# Mutating a minibinder against a peptidylprolyl isomerase

The starting design is a 65-residue minibinder that lays a four-stranded sheet and a trailing loop against a peptidylprolyl isomerase from Emiliania huxleyi. All structures, and all judgments of whether a mutation helps, harms or preserves binding, are computed rather than measured.

Target sequence: MGKKQPEADPPVRVETTTEGDGKTYPSHGDALTVHYTGRLAKSDEVFDNSRERAPFSFTLGAGTVIRGWELGVASMSLGQRATLSISAEAAYGRKGCDQRGNASGTGFIPPNAALIFDVELLDI

Starting design: MEKIEVLEEKSFEYNGYYYFEALLKITYDDGSYMYRQLSIKLDKDTGKIIDIFFPLVMLKDKNDQ

Modelled complex:
Amino acid sequence: MGKKQPEADPPVRVETTTEGDGKTYPSHGDALTVHYTGRLAKSDEVFDNSRERAPFSFTLGAGTVIRGWELGVASMSLGQRATLSISAEAAYGRKGCDQRGNASGTGFIPPNAALIFDVELLDI
Amino acid sequence: MEKIEVLEEKSFEYNGYYYFEALLKITYDDGSYMYRQLSIKLDKDTGKIIDIFFPLVMLKDKNDQ
């Protein structure tokens, strides 16, 4: 039997940078509005930034965002800003995110990329 | 043939531009589907489309099993 691998990173680690209200938390089915900046953990290269566009909204529990967001943002309270450190498995895994015809103007996430998101929960 | 459903849509103004956003469910003939969020940035004065993008946090193909 081979030696046990070092303990794998959790699917997401949430490190608060600005405290939220500590009482208003998202529920399944809530429409959440955030600002985010996403970067590759290894290179620190930014692949997407909502602050250069507009706030982003999604429905929690709908399965329309990566799993690391489903888990991480659900733990945040209204007004909280946090760094979400997301394992590749809870992001895009071995496939990465390869838009049809190569990377578009929205960036490219390579295979097995752990991601770091700066997320601010603006509205629930 | 594919089927496209607009599940949600909204319009708003941000930083001097208008935005139209739509959550789409795309269903294929075999019953598989995916979600995408379309975002369209428009000029306030002319209504012309300046940019079209899909946030790279959301694109998860539900058929990737």

From the binder's first two strands, Phe12, Tyr14 and Tyr19 gather around target Ala54, while Lys10 and Tyr14 hydrogen-bond to target Ser57 and His35, respectively. In the binder's loop, Val57 sits among the aromatic rings of target Tyr36, Phe56 and Trp69, and Asp64 forms a salt bridge with target Lys95. Each mutant is made from, and compared with, the best design so far, called the parent.

1. The Leu23Ala + Tyr35Arg + Met58Leu mutant is predicted to bind less avidly than the parent. Binder Tyr35 in strand 3 and Met58 in the loop originally rest on target Thr64, which binder Leu23 grazes, and the methionine also meets target Phe56. The mutant cannot be placed reliably. Reshaping this patch while adding a charge may spoil its fit, and the parent is kept.

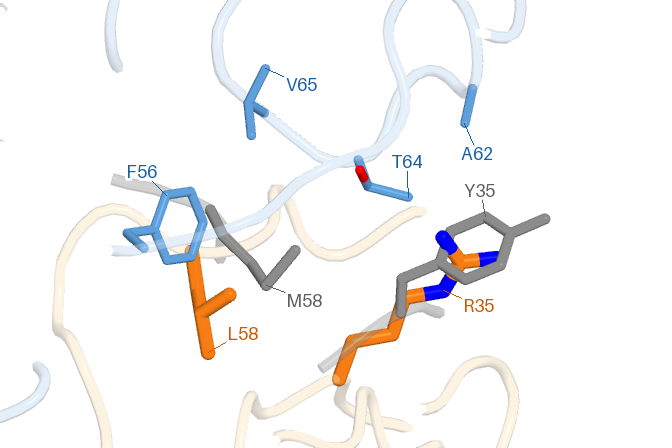
Met58Leu and Tyr35Arg near target Phe56, Thr64 and Val65, with old side chains gray, new ones orange and target residues blue. Here and below, any dashes link polar atoms that lie close in one sampled model; a bond that most other predictions lack is treated as absent in the text.

2. With Leu56Gly, the mutant is expected to roughly match the parent. The loop leucine touches target Phe47, Asp48, Thr106, Gly107 and Ile109. Glycine gives up this packing, the pose shifts, and the backbone hydrogen bond moves from target Asp48 to Tyr36. Greater backbone freedom may offset the lost surface. The mutation is not carried forward.

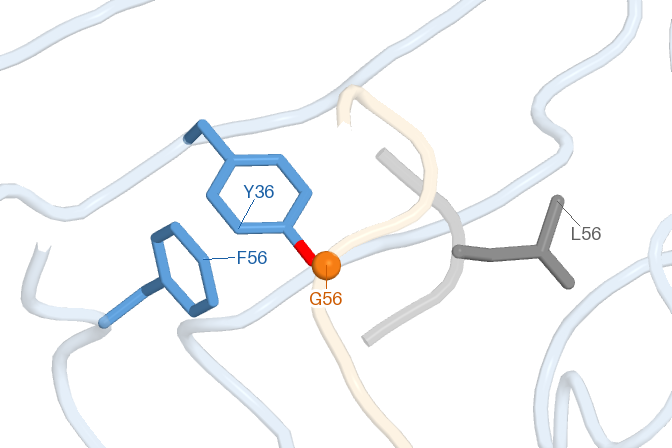
Leu56Gly near target Tyr36 and Phe56, with the parent superimposed on the new pose.

3. Carrying Glu8His + Tyr35Gln + Gln37Lys, the binder is predicted to attach less firmly. In the parent's sheet, Glu8 skims target Thr59, Tyr35 covers target Thr64, and Gln37 lies against target Phe56. No dependable pose emerges for the mutant. Losing a ring or placing a charge beside phenylalanine could be responsible, and the parent stays.

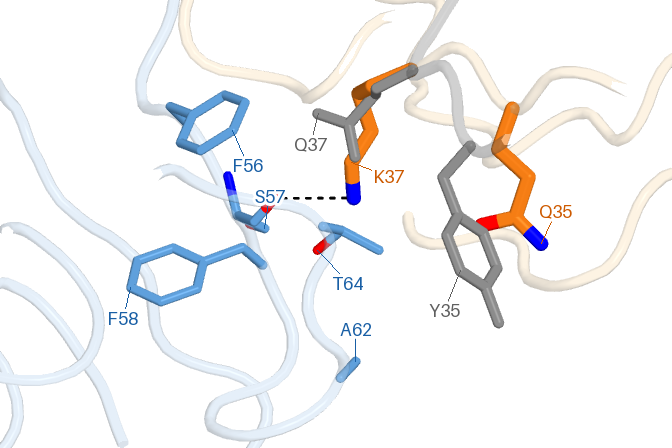
Gln37Lys and Tyr35Gln near target Phe56, Ser57 and Thr64.

4. The Tyr14Met + Gln37Arg + Pro55Met mutant is computed to be a far worse binder. Methionine cannot reproduce the hydrogen bond from binder Tyr14 to target His35, and the other mutations replace two residues that lean on target Phe56. Losing proline may also loosen the loop. The new pose is too uncertain to distinguish these causes, and the mutant is dropped.

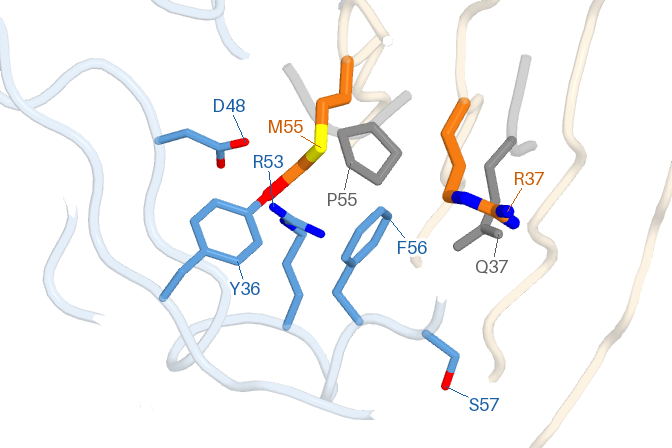
Pro55Met and Gln37Arg near target Tyr36, Arg53 and Phe56.

5. The Phe53Val mutant is predicted to bind about as well as the parent. Either side chain at this strand 4 position meets target Arg53, suggesting that the ring is dispensable. Binder Tyr19 gains packing against the same arginine, while binder Leu56 loses its packing against target Asp48. Phenylalanine is retained.

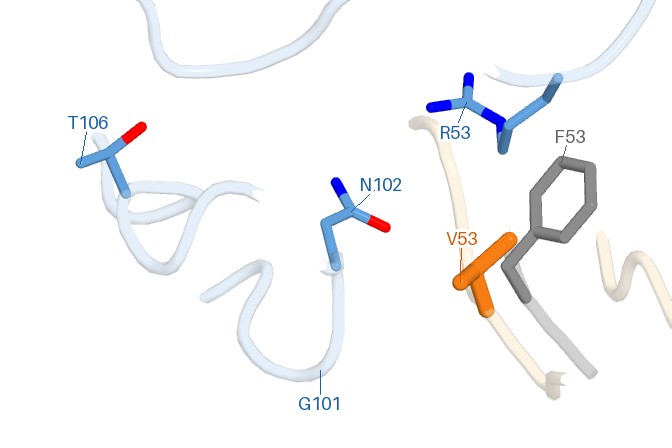
Phe53Val near target Arg53, Gly101 and Asn102.

6. With Leu59Ala, the mutant is expected to outperform the parent by a wide margin. The loop leucine only brushes target Thr64 and Tyr92. Alanine settles onto target Thr64 and Val65 and makes a backbone-to-backbone hydrogen bond with the threonine, while binder Lys60 gains a bond to the backbone of target Gly96. A methyl group probably fits this surface better than a bulky branch, letting the loop lie closer. This mutant becomes the parent.

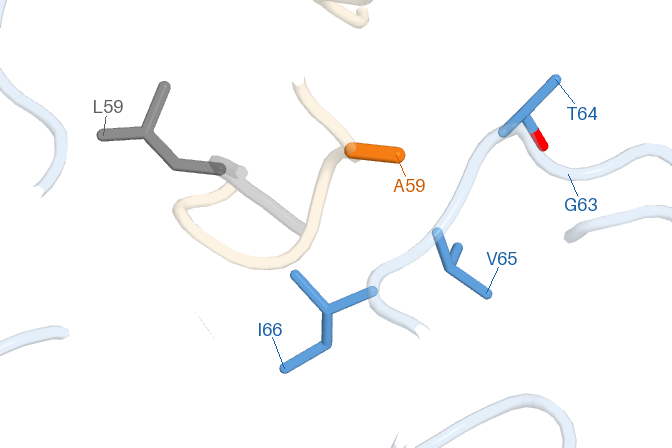
Leu59Ala near target Thr64 and Val65, with the earlier binder superimposed on the new pose.

7. Carrying Tyr14Gly + Tyr35Asn + Phe53Glu, the binder is predicted to attach far less firmly. The sheet loses the rings that cover target Ala54 and Pro55, Thr64, and Arg53, along with the hydrogen bond to target His35. Glycine may also destabilize strand 1. Although glutamate could in principle pair with the arginine, no reliable pose supports this, and the mutant is discarded.

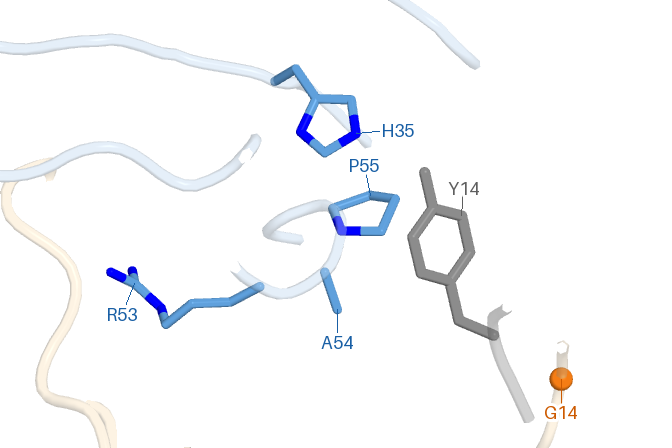
Tyr14Gly near target His35, Ala54 and Pro55, with the mutant superimposed on the parent's pose.

8. The Val57Pro mutant is computed to be a worse binder than the parent. Proline preserves the contacts with target Tyr36, Phe56 and Trp69 and the backbone bond to target Ile66, but no longer reaches target Phe117. Poorer filling of this aromatic pocket may outweigh a new bond from the backbone of binder Leu56 to target Tyr92. The parent is unchanged.

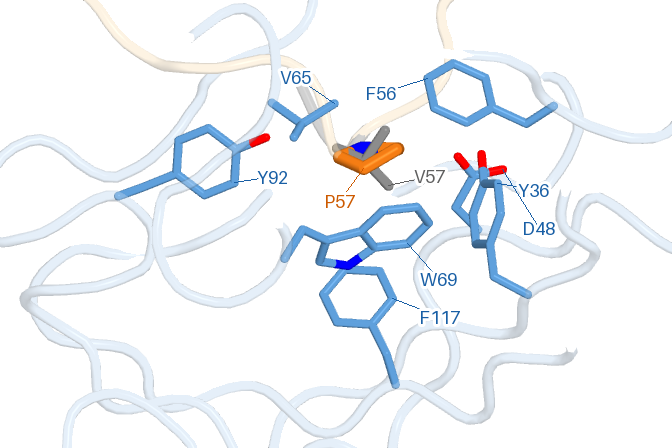
Val57Pro among target Tyr36, Phe56, Trp69 and Phe117.

9. The Ala59Glu mutant is predicted to bind far less avidly. Glutamate lies against target Lys95, abandoning alanine's packing on target Thr64 and Val65 and its backbone bond. Binder Val57 also loses target Tyr36 and Phe117, and binder Lys60 loses its bond to target Gly96. A longer, charged side chain seems to unseat the surrounding loop, so alanine stays.

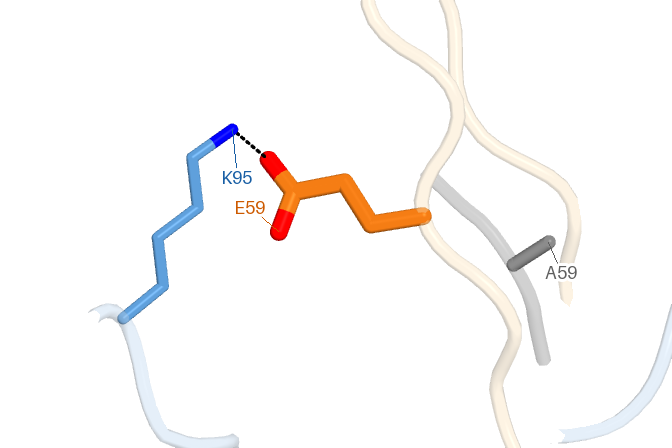
Ala59Glu near target Lys95, with the parent superimposed on the new pose.

10. With Leu23Ile + Pro55Tyr, the mutant is expected to fall far short of the parent. Binder Leu23 now rests on target Thr64, and binder Pro55 on target Phe56, but their replacements cannot be located with confidence. A large tyrosine may crowd the start of the loop, though the isoleucine could share the blame. Neither is kept.

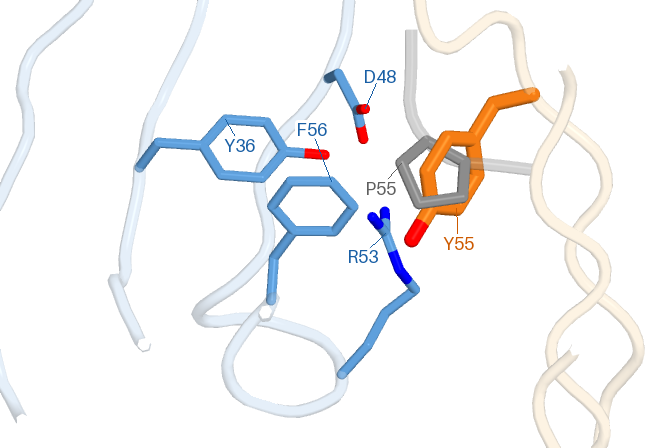
Pro55Tyr near target Tyr36, Arg53 and Phe56, with the mutant superimposed on the parent's pose.

11. Carrying Val57Pro + Ala59Gln, the binder is predicted to attach far less firmly. Proline again misses target Phe117. Glutamine keeps the backbone bond to target Thr64 and adds a bond to target Gly63, but its packing shifts from target Thr64 toward Ile66. Elsewhere, binder Lys60 approaches the like charge of target Lys95, binder Tyr14 loses its bond to target His35, and binder Gln37 leaves target Phe56. These disturbances plausibly outweigh the gains, and the parent stays.

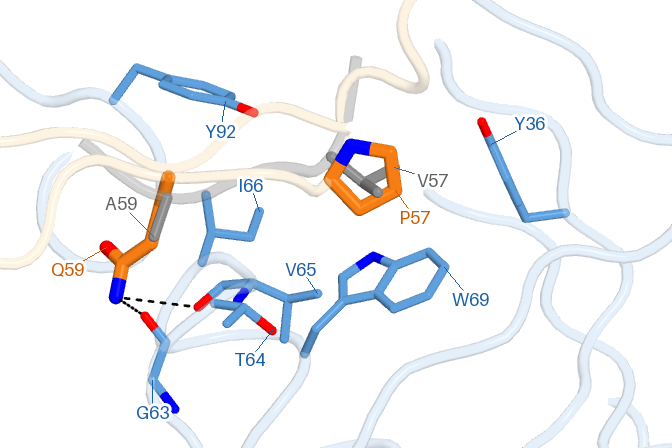
Val57Pro and Ala59Gln near target Gly63, Thr64, Ile66 and Trp69.

12. The Leu42Lys mutant is computed to be about as good a binder as the parent. Neither residue at this strand 3 position makes lasting contact with the target, which probably explains why a charge is tolerated. The mutation is not adopted.

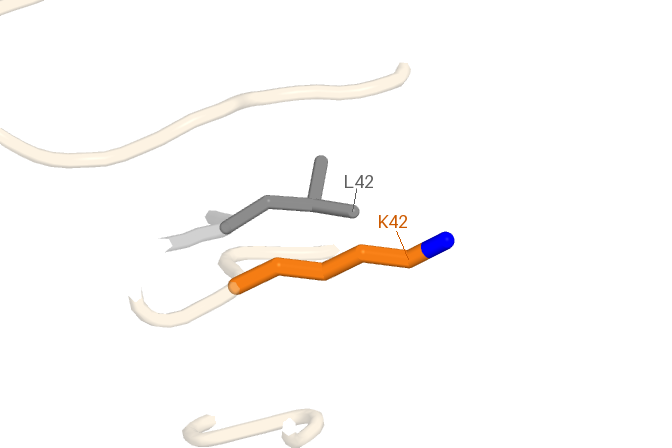
Leu42Lys, with no target residue near enough to show.

13. The Gln37Tyr mutant is predicted to bind less avidly. Both side chains reach from strand 3 to target Phe56, so the contacts do not explain the loss. Pairing one aromatic ring with another is no guarantee of improvement, and glutamine is retained.

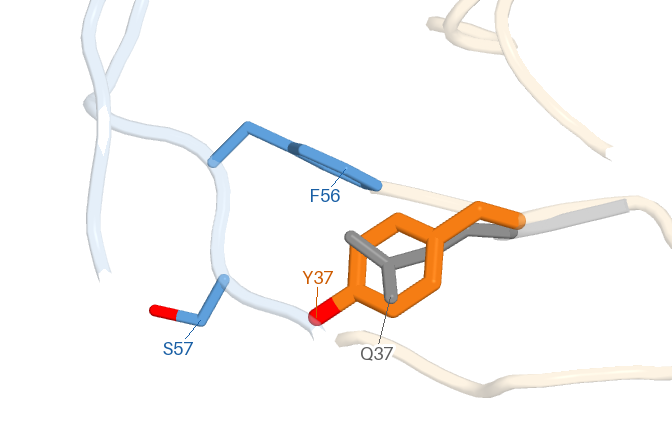
Gln37Tyr beside target Phe56 and Ser57.

14. With Phe12Met + Tyr35Thr + Phe53Tyr, the mutant is expected to leave the parent much the better binder. The three sheet positions still touch target Ala54, Thr64 and Arg53, respectively, so no lost partner accounts for the decline. The rings at binder positions 12 and 35 may fit more fully than their replacements, but neither is tested alone. The mutant is dropped.

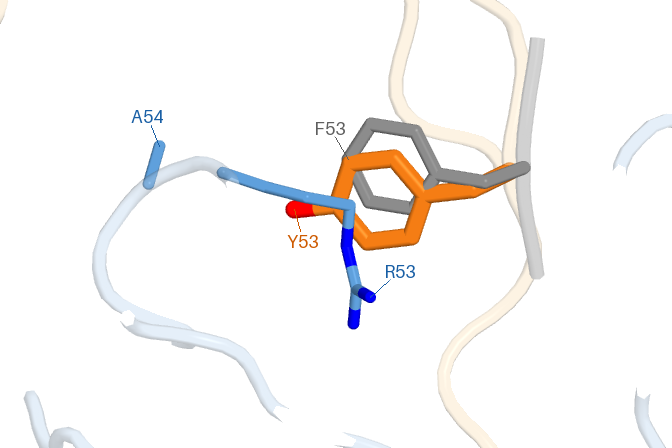
Phe53Tyr beside target Arg53 and Ala54.

15. Carrying Leu56Gly + Val57Pro + Asn63Lys, the binder is predicted to attach more firmly. Binder Gly56 gives up leucine's packing but hydrogen-bonds through its backbone to both target Tyr36 and Asp48. Binder Pro57 lies against target Ile66, Trp69 and Phe117, and binder Phe54 gains a backbone bond to target Gly101. Glycine alone was neutral in an earlier parent and proline alone unfavorable, so a flexible neighbor may help the rigid ring seat itself. Binder position 63 makes no lasting contact before or after, although its contribution cannot be excluded. All three mutations pass into the new parent.

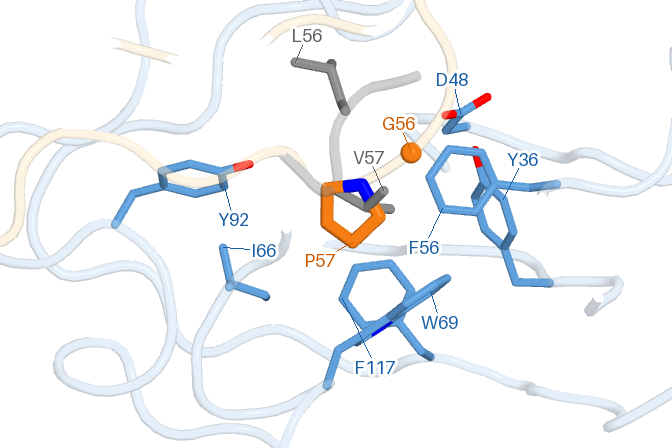
Val57Pro and Leu56Gly among target Tyr36, Asp48, Ile66, Trp69 and Phe117.

16. The Lys60Pro mutant is computed to be about as good a binder as the parent. Proline keeps this loop position against target Tyr92 but gives up target Gly96 and Cys97. The binder also loses packing on target Gln99 and bonds to target Asp48 and Gly101, while its Lys62 gains a bond to the backbone of target Gly63. That bond and a stiffer loop may compensate. Lysine is retained.

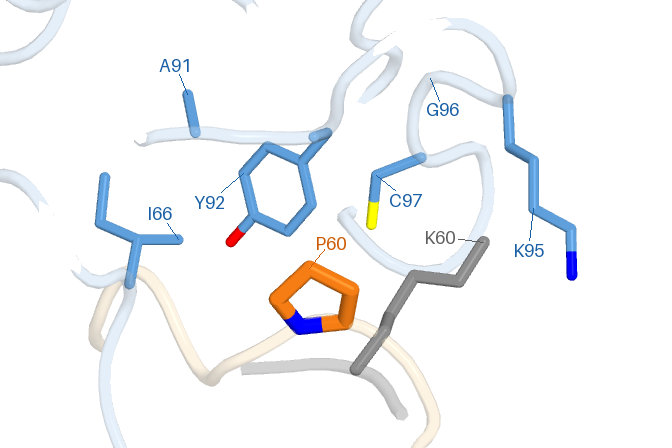
Lys60Pro near target Tyr92, Gly96 and Cys97.

17. The Lys10Glu + Gly56Arg mutant is predicted to bind far less avidly. Glutamate removes the hydrogen bond from strand 1 to target Ser57. Arginine lies against target Phe47, Asp48 and Ile109 and bonds to the backbone of target Cys97 and Gly107, but binder Pro57 trades its packing on target Ile66 and Phe117 for Tyr36 and Phe56. Either the missing bond or the reseated proline could outweigh arginine's new contacts, and the parent stays.

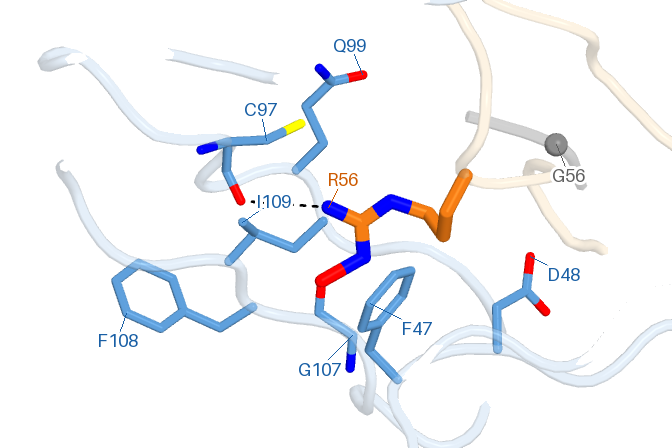
Gly56Arg near target Phe47, Asp48, Cys97 and Gly107.

18. With Tyr19Trp + Glu21Asp, the mutant is expected to outperform the parent. In strand 2, tryptophan exchanges tyrosine's bond to the backbone of target Arg53 for packing across target Arg53 and Ala54, a role that suits its broad ring. Aspartate grazes target Pro55, where glutamate had no lasting contact. Binder Gln37 and Lys62 gain bonds to the backbone of target Ser57 and Gly63, and binder Asp61 forms a salt bridge with target Lys95, although binder Arg36 leaves target Gln99 and the bond to target Gly101 is lost. Neither mutation can be credited alone, and both are kept.

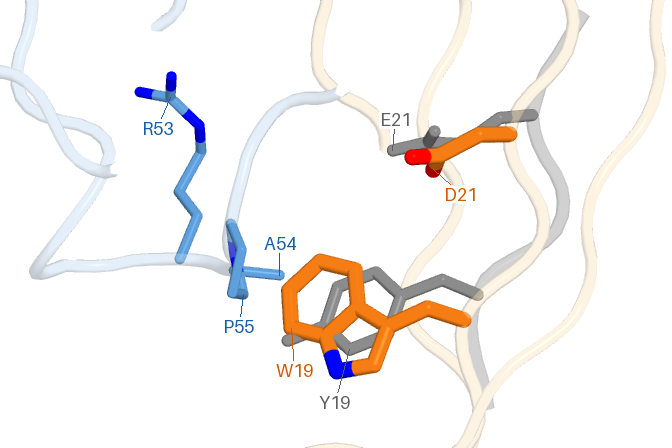
Tyr19Trp and Glu21Asp beside target Arg53, Ala54 and Pro55.

The best design overall carries Tyr19Trp + Glu21Asp + Leu56Gly + Val57Pro + Leu59Ala + Asn63Lys. Its interface is modelled with confidence, and it is predicted to bind far better than the starting design.

Final design: MEKIEVLEEKSFEYNGYYWFDALLKITYDDGSYMYRQLSIKLDKDTGKIIDIFFPGPMAKDKKDQ

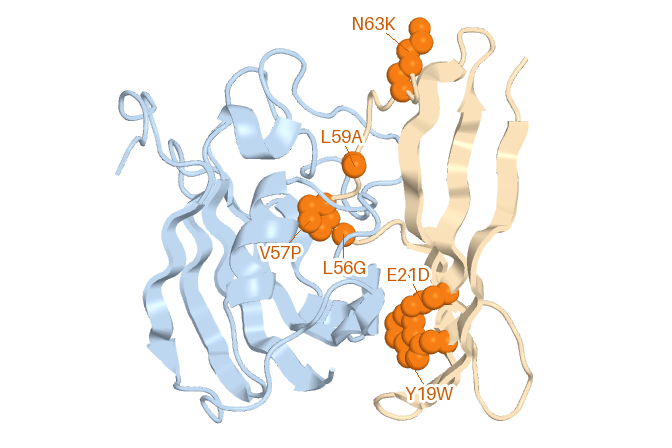
The whole final complex, with the target pale blue, the binder pale orange and side chains that differ from the start as orange spheres.

Against this target, the predictions favor a closely fitting loop that hydrogen-bonds through its backbone. The clearest preference is for a small alanine at binder position 59, against target Thr64 and Val65. Binder position 57 calls for a compact nonpolar residue that reaches target Trp69 and Phe117, with proline favored only in designs that also carry Gly56 and Lys63. Binder Pro55 and Met58 supply nonpolar cover for target Phe56, and an acidic loop residue complements target Lys95.

On the binder's sheet, the favored designs keep aromatic residues at positions 12, 14 and 19 around target Ala54, Tyr35 against target Thr64, and the hydrogen-bonding Lys10 and Gln37 near target Ser57, although most of this evidence comes from combined mutations. The binder tolerates valine at position 53 and lysine at 42. The predictions argue against larger or charged residues at 59, tyrosine at 37, and combinations that replace Pro55 or strip rings from the sheet.